# Fitting a nanobody to a DUF6876 domain

How does a binder cover greasy side chains without stranding the polar groups between them? This site on a bacterial DUF6876 domain-containing protein poses that problem. A helical stretch mixes aromatic and aliphatic residues with an aspartate, a serine and a histidine, and is flanked by loops and a strand. Covering the nonpolar atoms releases water, but polar groups that lose their water need new partners.

Target sequence: MKGHKMHLEIQDLSQFTGTQYWYKNSLFPGYTYTDGVKYVATQANAYWLMDAILSHQLIPKVKRELFQQWTLTLTENSAAVLVCDDGNDNVVMQIHIAFTDFPLSEIKMYLTNKVLLLPSEY

Starting nanobody: EVQLVESGGGLVQAGGSLRLFCAASGFTLGNSLVAWLRQAPGKRREWVALILGGGLKVYADSVKDRFTISRDNAKNTVSLQMNSLKPEDTAIYFCARTDQNGEALWGQGTQVTVSS

This is the structural model for those sequences.
């Protein structure tokens, strides 16, 4: 199915209060993700977002942060900014995304103990 | 049939350059992530560079400033320009992509050998 339409609403995320399974990332298998992250990735065609977050763990200043909050925020002209902070309002890295069709204006994910999860699952 | 096929490998002297290509057939790369990884003899496969549909590029520290990843959607390819090659760059180079279901598709690999 190659549909361009994505179905994801912010209220769909609140159902994920924990996870039953931990899934290995195919390209970065030292990392896993939760049921909630898998839902976002499949419903929003957003495995690219997971791979963007996990690939930046190769950068030492990112990797050394034990708790990471990753926020994707849509901007004008279908662009976005992806920001990593340490959970205390200290920005570690900010990344410009030239184009995305992500369906929500904002989404947050946490990375801790090599697990990518939604805030509602923390 | 859905495939990734690498090409452009070969033997090169240290300090030289090579350009690798990853060609997709049976599907369109579009905005999907494409990664280059490599595996040297006796070592684990390590990632080298990746490109996302939004134009974001990430490089391993060991190749930063020497390698450049590029996407050509008109040709349905991703390329890796490798400059200032060193003997430690000797490896089989693979391209891979993540599909819409989070599953990886791998190419067969192309050998790069850098002589000192």
């Amino acid at each position: 199915m190659k549909g361009h339409k994505m179905h994801l609403e912010i209220q769909d995320l609140s159902q994920f209060t924990g996870t039953q399974y931990w899934y290995k990332n195919s390209l970065f298998p030292g990392y896993t993700y939760t049921d909630g992250v898998k839902y976002v990735a499949t419903q929003a065609n957003a495995y690219w977002l997971m791979d963007a977050i996990l690939s930046h763990q190769l950068i030492p200043k990112v990797k050394r942060e034990l708790f990471q909050q990753w926020t994707l925020t849509l901007t004008e002209n279908s662009a976005a900014v992806l920001v990593c902070d340490d959970g205390n309002d200290n920005v570690v890295m900010q990344i410009h995304i030239a184009f995305t069709d992500f369906p929500l204006s904002e989404i947050k994910m946490y990375l801790t103990n090599k697990v990518l999860l939604l805030p509602s699952e923390y | 049939e859905v495939q990734l096929v690498e090409s452009g490998g070969g033997l090169v002297q240290a300090g030289g350059s090579l350009r690798l290509f990853c060609a997709a057939s049976g599907f369109t790369l579009g905005n999907s992530l494409v990664a280059w990884l490599r595996q040297a003899p006796g070592k684990r496969r390590e990632w080298v560079a990746l490109i996302l549909g939004g134009g974001l590029k990430v490089y391993a520290d060991s190749v930063k400033d020497r390698f450049t990843i590029s996407r050509d959607n008109a040709k349905n390819t991703v390329s890796l320009q490798m400059n200032s090659l060193k003997p430690e760059d000797t490896a089989i180079y693979f391209c891979a992509r993540t599909d819409q279901n989070g599953e990886a598709l791998w190419g067969q690999g192309t050998q790069v050998t850098v002589s000192s």

Both chains are numbered sequentially, without an antibody numbering scheme. All structures and effects on binding here are computed estimates that no experiment has tested.

At the outset, the nanobody's CDR2 loop lies against target W48, A52, S55, H56 and I95. Binder L33 and T98 meet target D51, while framework W47 and W106 cover target L27, F28 and L58. Each mutant is made from the best design so far and compared with it.

## The helix around target D51 and H56

Q: How does a mutant with L to E at position 56 and Q to R at position 100 bind, compared with the starting design?

A: It is predicted to bind more tightly. Binder L56 only packs against target H56 and I95, whereas E56 hydrogen-bonds to the histidine and still rests on I95. Binder R100, like the glutamine before it, merely grazes target N45 and Y47. The new hydrogen bond is a plausible cause, though neither swap is tested alone. Both carry forward.

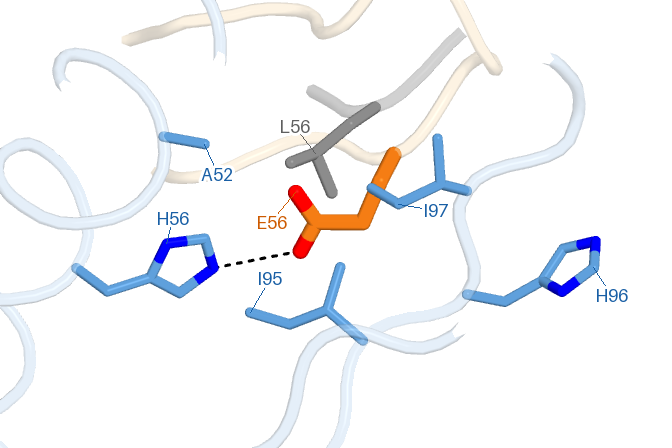
L to E at position 56 near target H56 and I95, with the old side chain gray, the new one orange and target residues blue. Throughout, dashed lines are the polar contacts of just the one model drawn; only those that persist from model to model count as bonds in the text.

Q: What does T to K at position 98, in CDR3, do to complex formation?

A: Complex formation is predicted to be disfavoured. Binder T98 hydrogen-bonds to target D51; the lysine forms a salt bridge there instead and leans on target L27. Those attractive-looking contacts do not explain the decline. T98 stays.

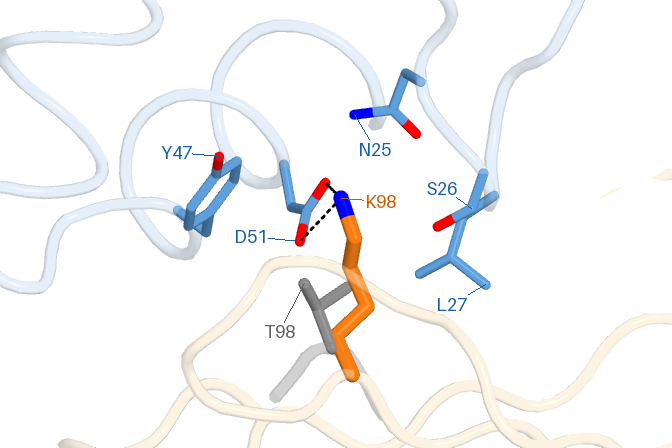
T to K at position 98 near target L27 and D51.

Q: Could T to K at position 98, together with D to N at position 99, weaken the interaction?

A: Yes, the prediction is weaker binding. Binder K98 again trades the threonine's hydrogen bond for a salt bridge to target D51, and also reaches target N25 and L27. Binder N99 gives up the aspartate's faint touch on target Y47, while binder W47 gains a hydrogen bond to the target L27 backbone. Extra contacts need not mean a better design, and neither swap is kept.

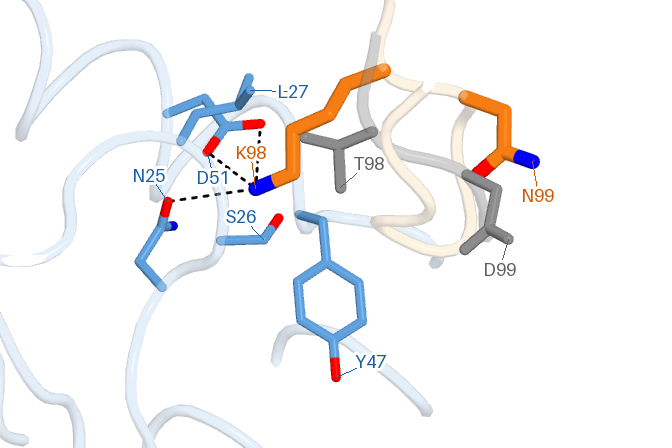
T to K at position 98 and D to N at position 99, with target N25, Y47 and D51.

## CDR1, CDR2 and the surrounding surface

Q: If we introduce A to D at position 35 and L to I at position 50, should the binder improve?

A: No, expect a steep decline. The mutant has no reliable modelled placement on the target. Beforehand, binder A35 sits just beside target L27, and binder L50 rests on target S55. A charge next to leucine may be costly, or the differently branched isoleucine may fit badly. We drop both.

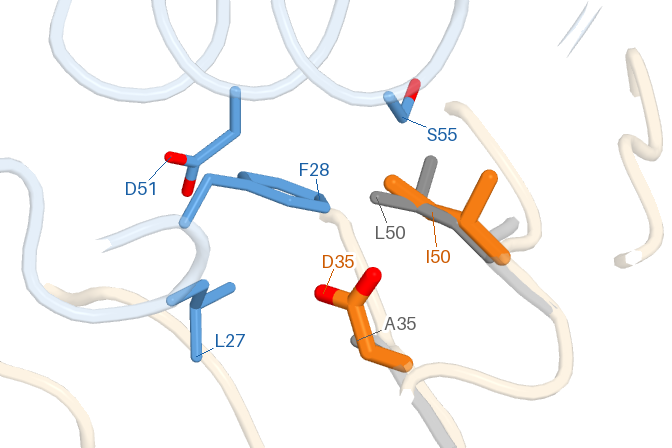
L to I at position 50 and A to D at position 35, with target L27, F28 and S55.

Q: Should S to D at position 32 go into an affinity-maturation round?

A: It is optional, as predicted binding is about the same. Neither side chain holds a contact with the target, so the added charge has no evident partner. S32 stays.

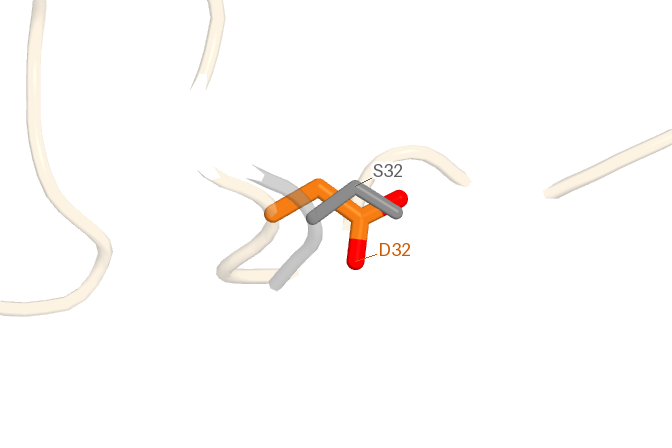
S to D at position 32, with no target residue near enough to draw.

Q: What is the net effect of L to P at position 52 and V to P at position 58?

A: Predicted binding is essentially unaltered, although the nanobody shifts. Binder residue 52 moves from target A52 to H56, binder residue 58 moves from target H56 to L58 and I59, and binder L50 picks up target F28. The prolines seem to exchange one packing arrangement for a comparable one, and are not kept.

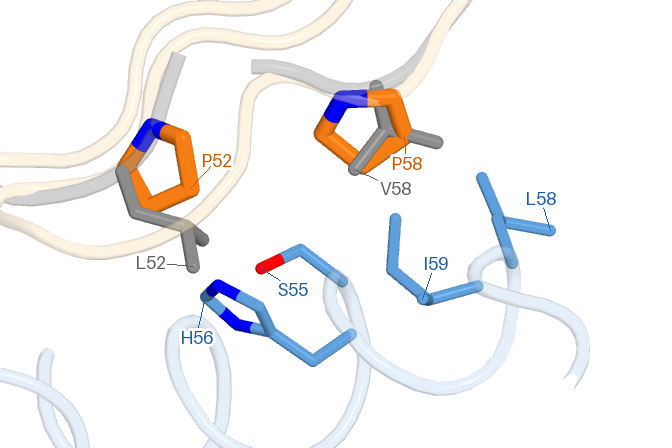
V to P at position 58 and L to P at position 52 near target H56, L58 and I59, with the old binder laid onto the new pose.

Q: How does a mutant with E to M at position 56 and T to Y at position 98 compare with the best design so far?

A: It is predicted to bind far more weakly, with no dependable docking position. The swaps remove the side chains that hydrogen-bond to target H56 and D51. Methionine cannot readily replace glutamate's bond, and tyrosine may be too bulky, but we cannot divide the blame. Both are discarded.

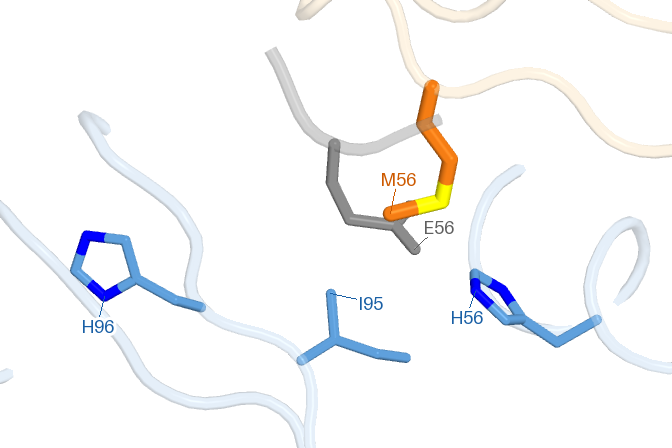
E to M at position 56 near target H56 and I95.

Q: How do K to I at position 57 and R to P at position 100 affect complex formation?

A: They are predicted to leave it much as it is. Binder residue 57 has no lasting target contact either way. Binder R100 only brushes target N45 and Y47 in this design, and proline still brushes Y47, so there appears to be little to lose. K57 and R100 remain.

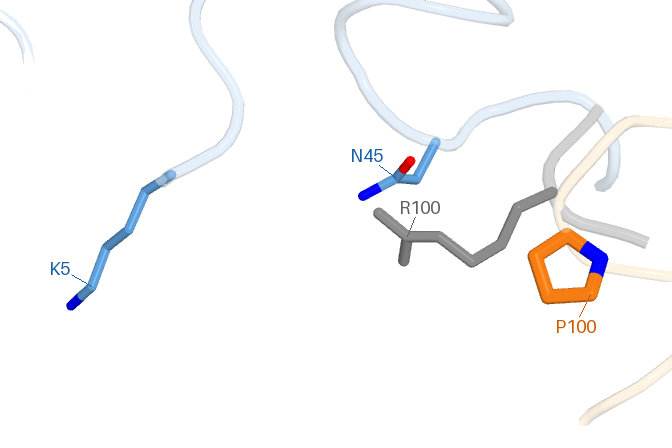
R to P at position 100 near target K5 and N45.

Q: Could L to Q at position 33 and E to D at position 103 weaken the interaction?

A: That is unlikely; modelled binding stays similar. Binder L33 packs against target W48 and D51, while glutamine keeps the tryptophan contact and hydrogen-bonds to the aspartate, perhaps an even trade. Either acid at binder position 103 only skims target S26. Neither swap is adopted.

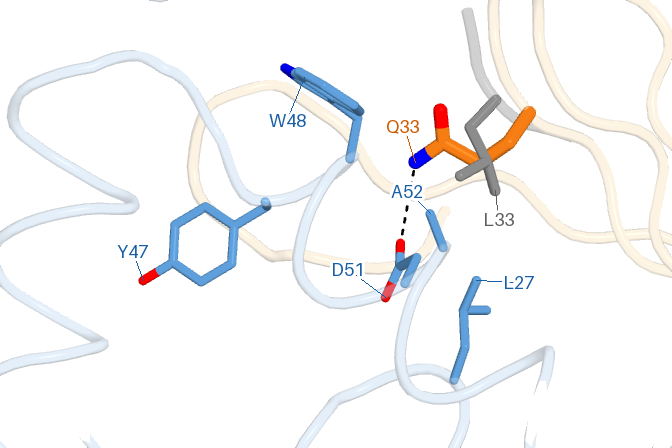
L to Q at position 33 near target W48 and D51.

Q: Should we expect an improvement from L to R at position 50 with G to S at position 54?

A: No, expect a decline. Binder R50 keeps the leucine's packing on target S55 and adds hydrogen bonds to target S55 and H56. Binder S54 lightly touches target H96, I97 and A98, where glycine grazes only A98. Burying arginine's charge may cost more than those bonds repay, though the swaps are not separated here. We keep neither.

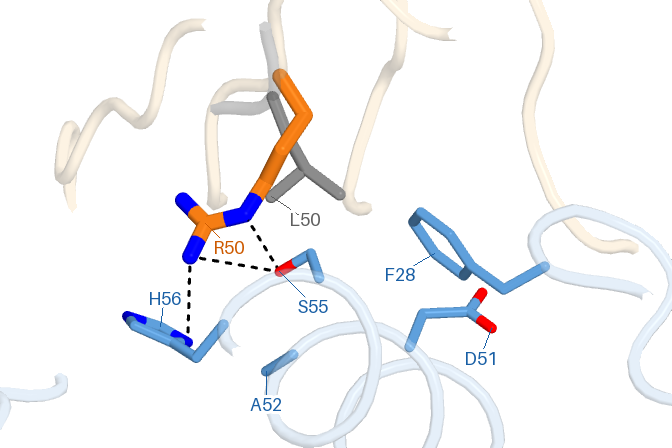
L to R at position 50 near target F28, S55 and H56.

## CDR3 and CDR2 across the site

Q: Should V to I at position 58, T to K at position 98 and N to Y at position 101 go into a maturation round together?

A: Yes, they are predicted to boost binding. Binder I58 extends valine's contact with target H56 to target S55 and L58. Binder K98 replaces the hydrogen bond to target D51 with a salt bridge and packs on target L27. Binder Y101 rests against target N45, where the asparagine only grazes Y47.

Elsewhere, binder R100 gains a hydrogen bond to the target N45 backbone, binder L50 and E56 add packing on target F28 and H56 respectively, and binder G102 loses its backbone bond to target S26. Since lysine alone fares worse, its partners probably either outweigh it or help it fit. All three carry forward.

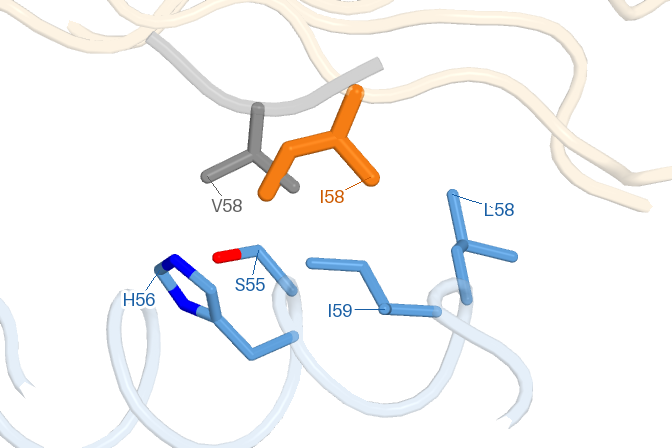
V to I at position 58 near target S55, H56, L58 and I59.

Q: What follows from Y to L at position 101 and G to L at position 102?

A: Predicted binding is greatly reduced, and no convincing complex emerges. The tyrosine that lies on target N45 is gone, and a bulky side chain replaces a glycine close to target Y47. Lost packing or a crowded loop could be responsible. Binder Y101 and G102 stay.

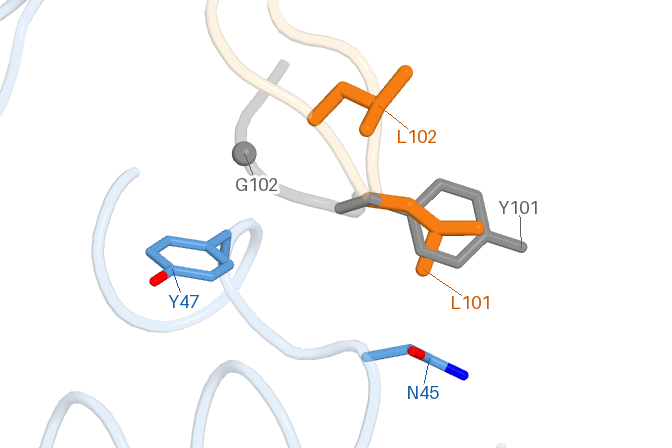
Y to L at position 101 and G to L at position 102 near target N45 and Y47, with the mutant laid onto the earlier pose.

Q: How does the mutant with A to G at position 104 bind, relative to the best design so far?

A: It is predicted to bind more tightly. Alanine's slight touch on target S26 disappears, while binder W47 gains packing on target L27 and binder K98 on target D51. Glycine may let the loop settle differently in this particular sequence. It carries forward.

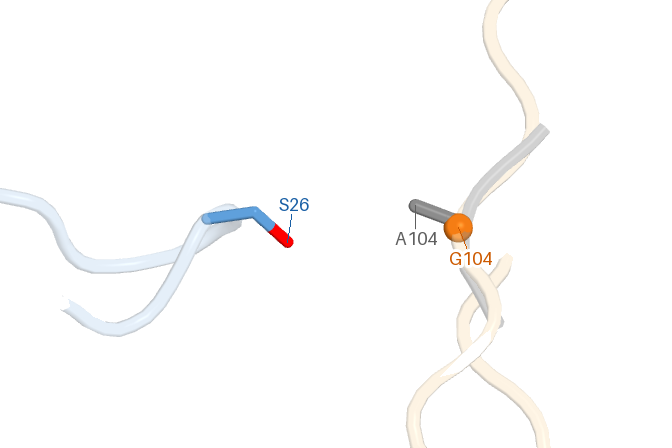
A to G at position 104 near target S26.

Q: What does R to I at position 100 mean for complex formation?

A: It is predicted to be strongly disfavoured, with no trustworthy binding pose. By now binder R100 packs on target N45 and W48, hydrogen-bonds to the N45 backbone, pairs backbone to backbone with target Y47, and forms a salt bridge with target D101. Isoleucine lacks both the reach and the charge. The earlier tolerance of proline probably reflects how little arginine was doing then. R100 stays.

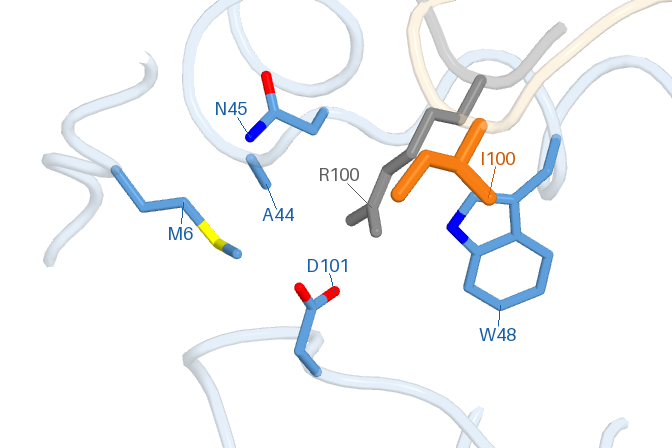
R to I at position 100 near target N45, W48 and D101.

Q: Could G to S at position 54, on its own, weaken the interaction?

A: That is unlikely; it is predicted to strengthen it. Neither residue has a steady target contact here, so the contacts offer no explanation. The result points toward arginine as the trouble in the earlier pairing, although the background has changed. S54 carries forward.

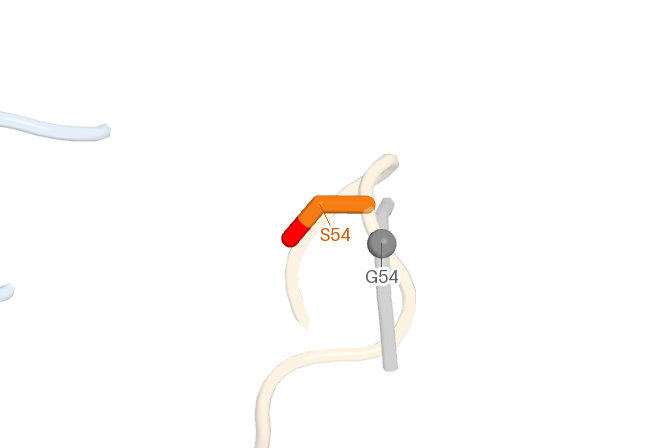
G to S at position 54, with no target residue near enough to draw.

Q: If we introduce I to S at position 58, R to L at position 100 and Y to S at position 101, should the binder improve?

A: No, expect a severe decline; the model cannot place this mutant with confidence. It gives up isoleucine's packing on target S55, H56, L58 and I59, arginine's salt bridge to target D101, and tyrosine's packing on target G3 and N45. Losing arginine may be enough, judging by the isoleucine mutant at position 100. None is kept.

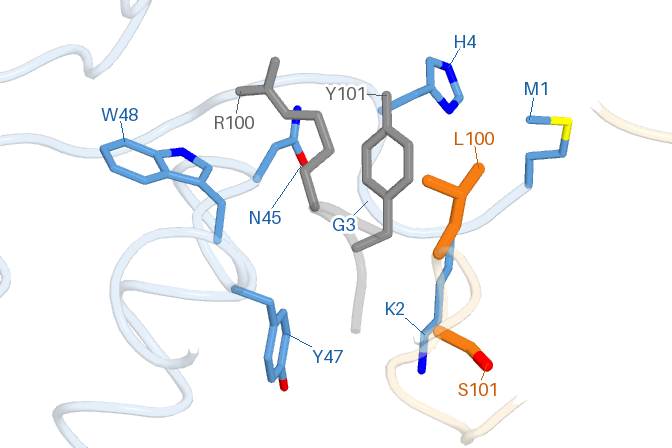
R to L at position 100 and Y to S at position 101 near target G3, N45 and W48, with the mutant laid onto the earlier pose.

## The outskirts of the interface

Q: Should L to F at position 29 go into a maturation round?

A: No, it is predicted to undermine binding badly. Neither residue holds a target contact, yet binder A35, R100 and Y101 lose packing on target L27, N45 and G3 respectively, while binder K98 gains a hydrogen bond to target S26. The larger ring may disturb the nanobody's own loop packing. L29 stays.

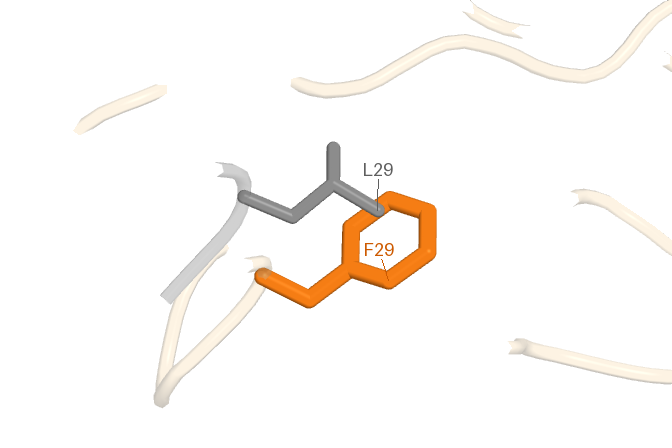
L to F at position 29, with no target residue near enough to draw.

Q: What is the consequence of S to D at position 32 with G to A at position 104?

A: Predicted binding is enhanced. Binder residue 32 still makes no steady contact, and the restored alanine just reaches target S26. Binder A35 loses its packing on target L27, and binder E103 loses a salt bridge to target K2, so the contacts do not account for the gain. Earlier, D32 was neutral and glycine beat alanine, which suggests these effects depend on context. Both swaps are kept.

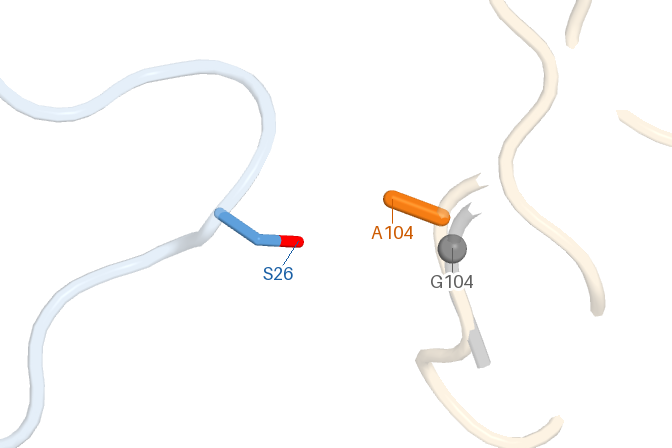
G to A at position 104 near target S26.

## The interface as a whole

That mutant is the best design overall, with a confidently modelled interface and far better predicted binding than the start. It differs from the start by D32, S54, E56, I58, K98, R100 and Y101.

Final nanobody: EVQLVESGGGLVQAGGSLRLFCAASGFTLGNDLVAWLRQAPGKRREWVALILGSGEKIYADSVKDRFTISRDNAKNTVSLQMNSLKPEDTAIYFCARKDRYGEALWGQGTQVTVSS

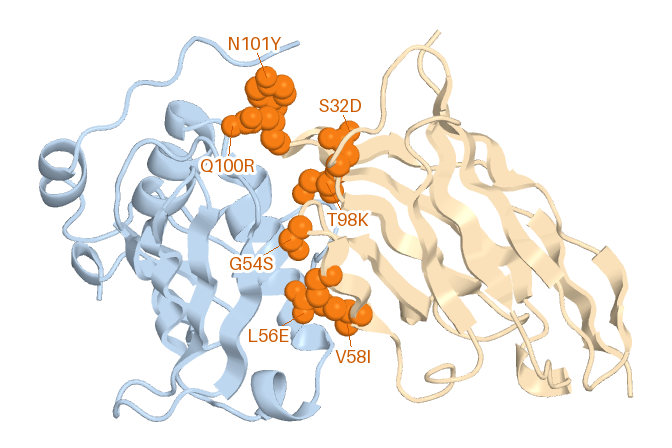
The whole final complex, with the target pale blue, the binder pale orange and side chains that differ from the start as orange spheres.

The predictions favour nonpolar cover from binder W47, L50, I58 and W106 across target L27, F28, L58 and I59, with binder L33 and L52 against the helix. Beside that cover, they favour matched polar partners: binder E56 for target H56, and binder R100, whose loss alone is very costly once it is engaged, for target N45 and D101. Binder K98 pairs with target D51, but appears in an improved design only alongside I58 and Y101, the aromatic that rests on target N45.

They argue against removing that arginine or enlarging binder L29. More tentatively, because these swaps come in pairs, they disfavour charge at binder positions 35 and 50 and bulky rings or branches at 98 and 102. A new salt bridge or hydrogen bond is no guarantee of better predicted binding, so each swap is best judged in the sequence that will carry it.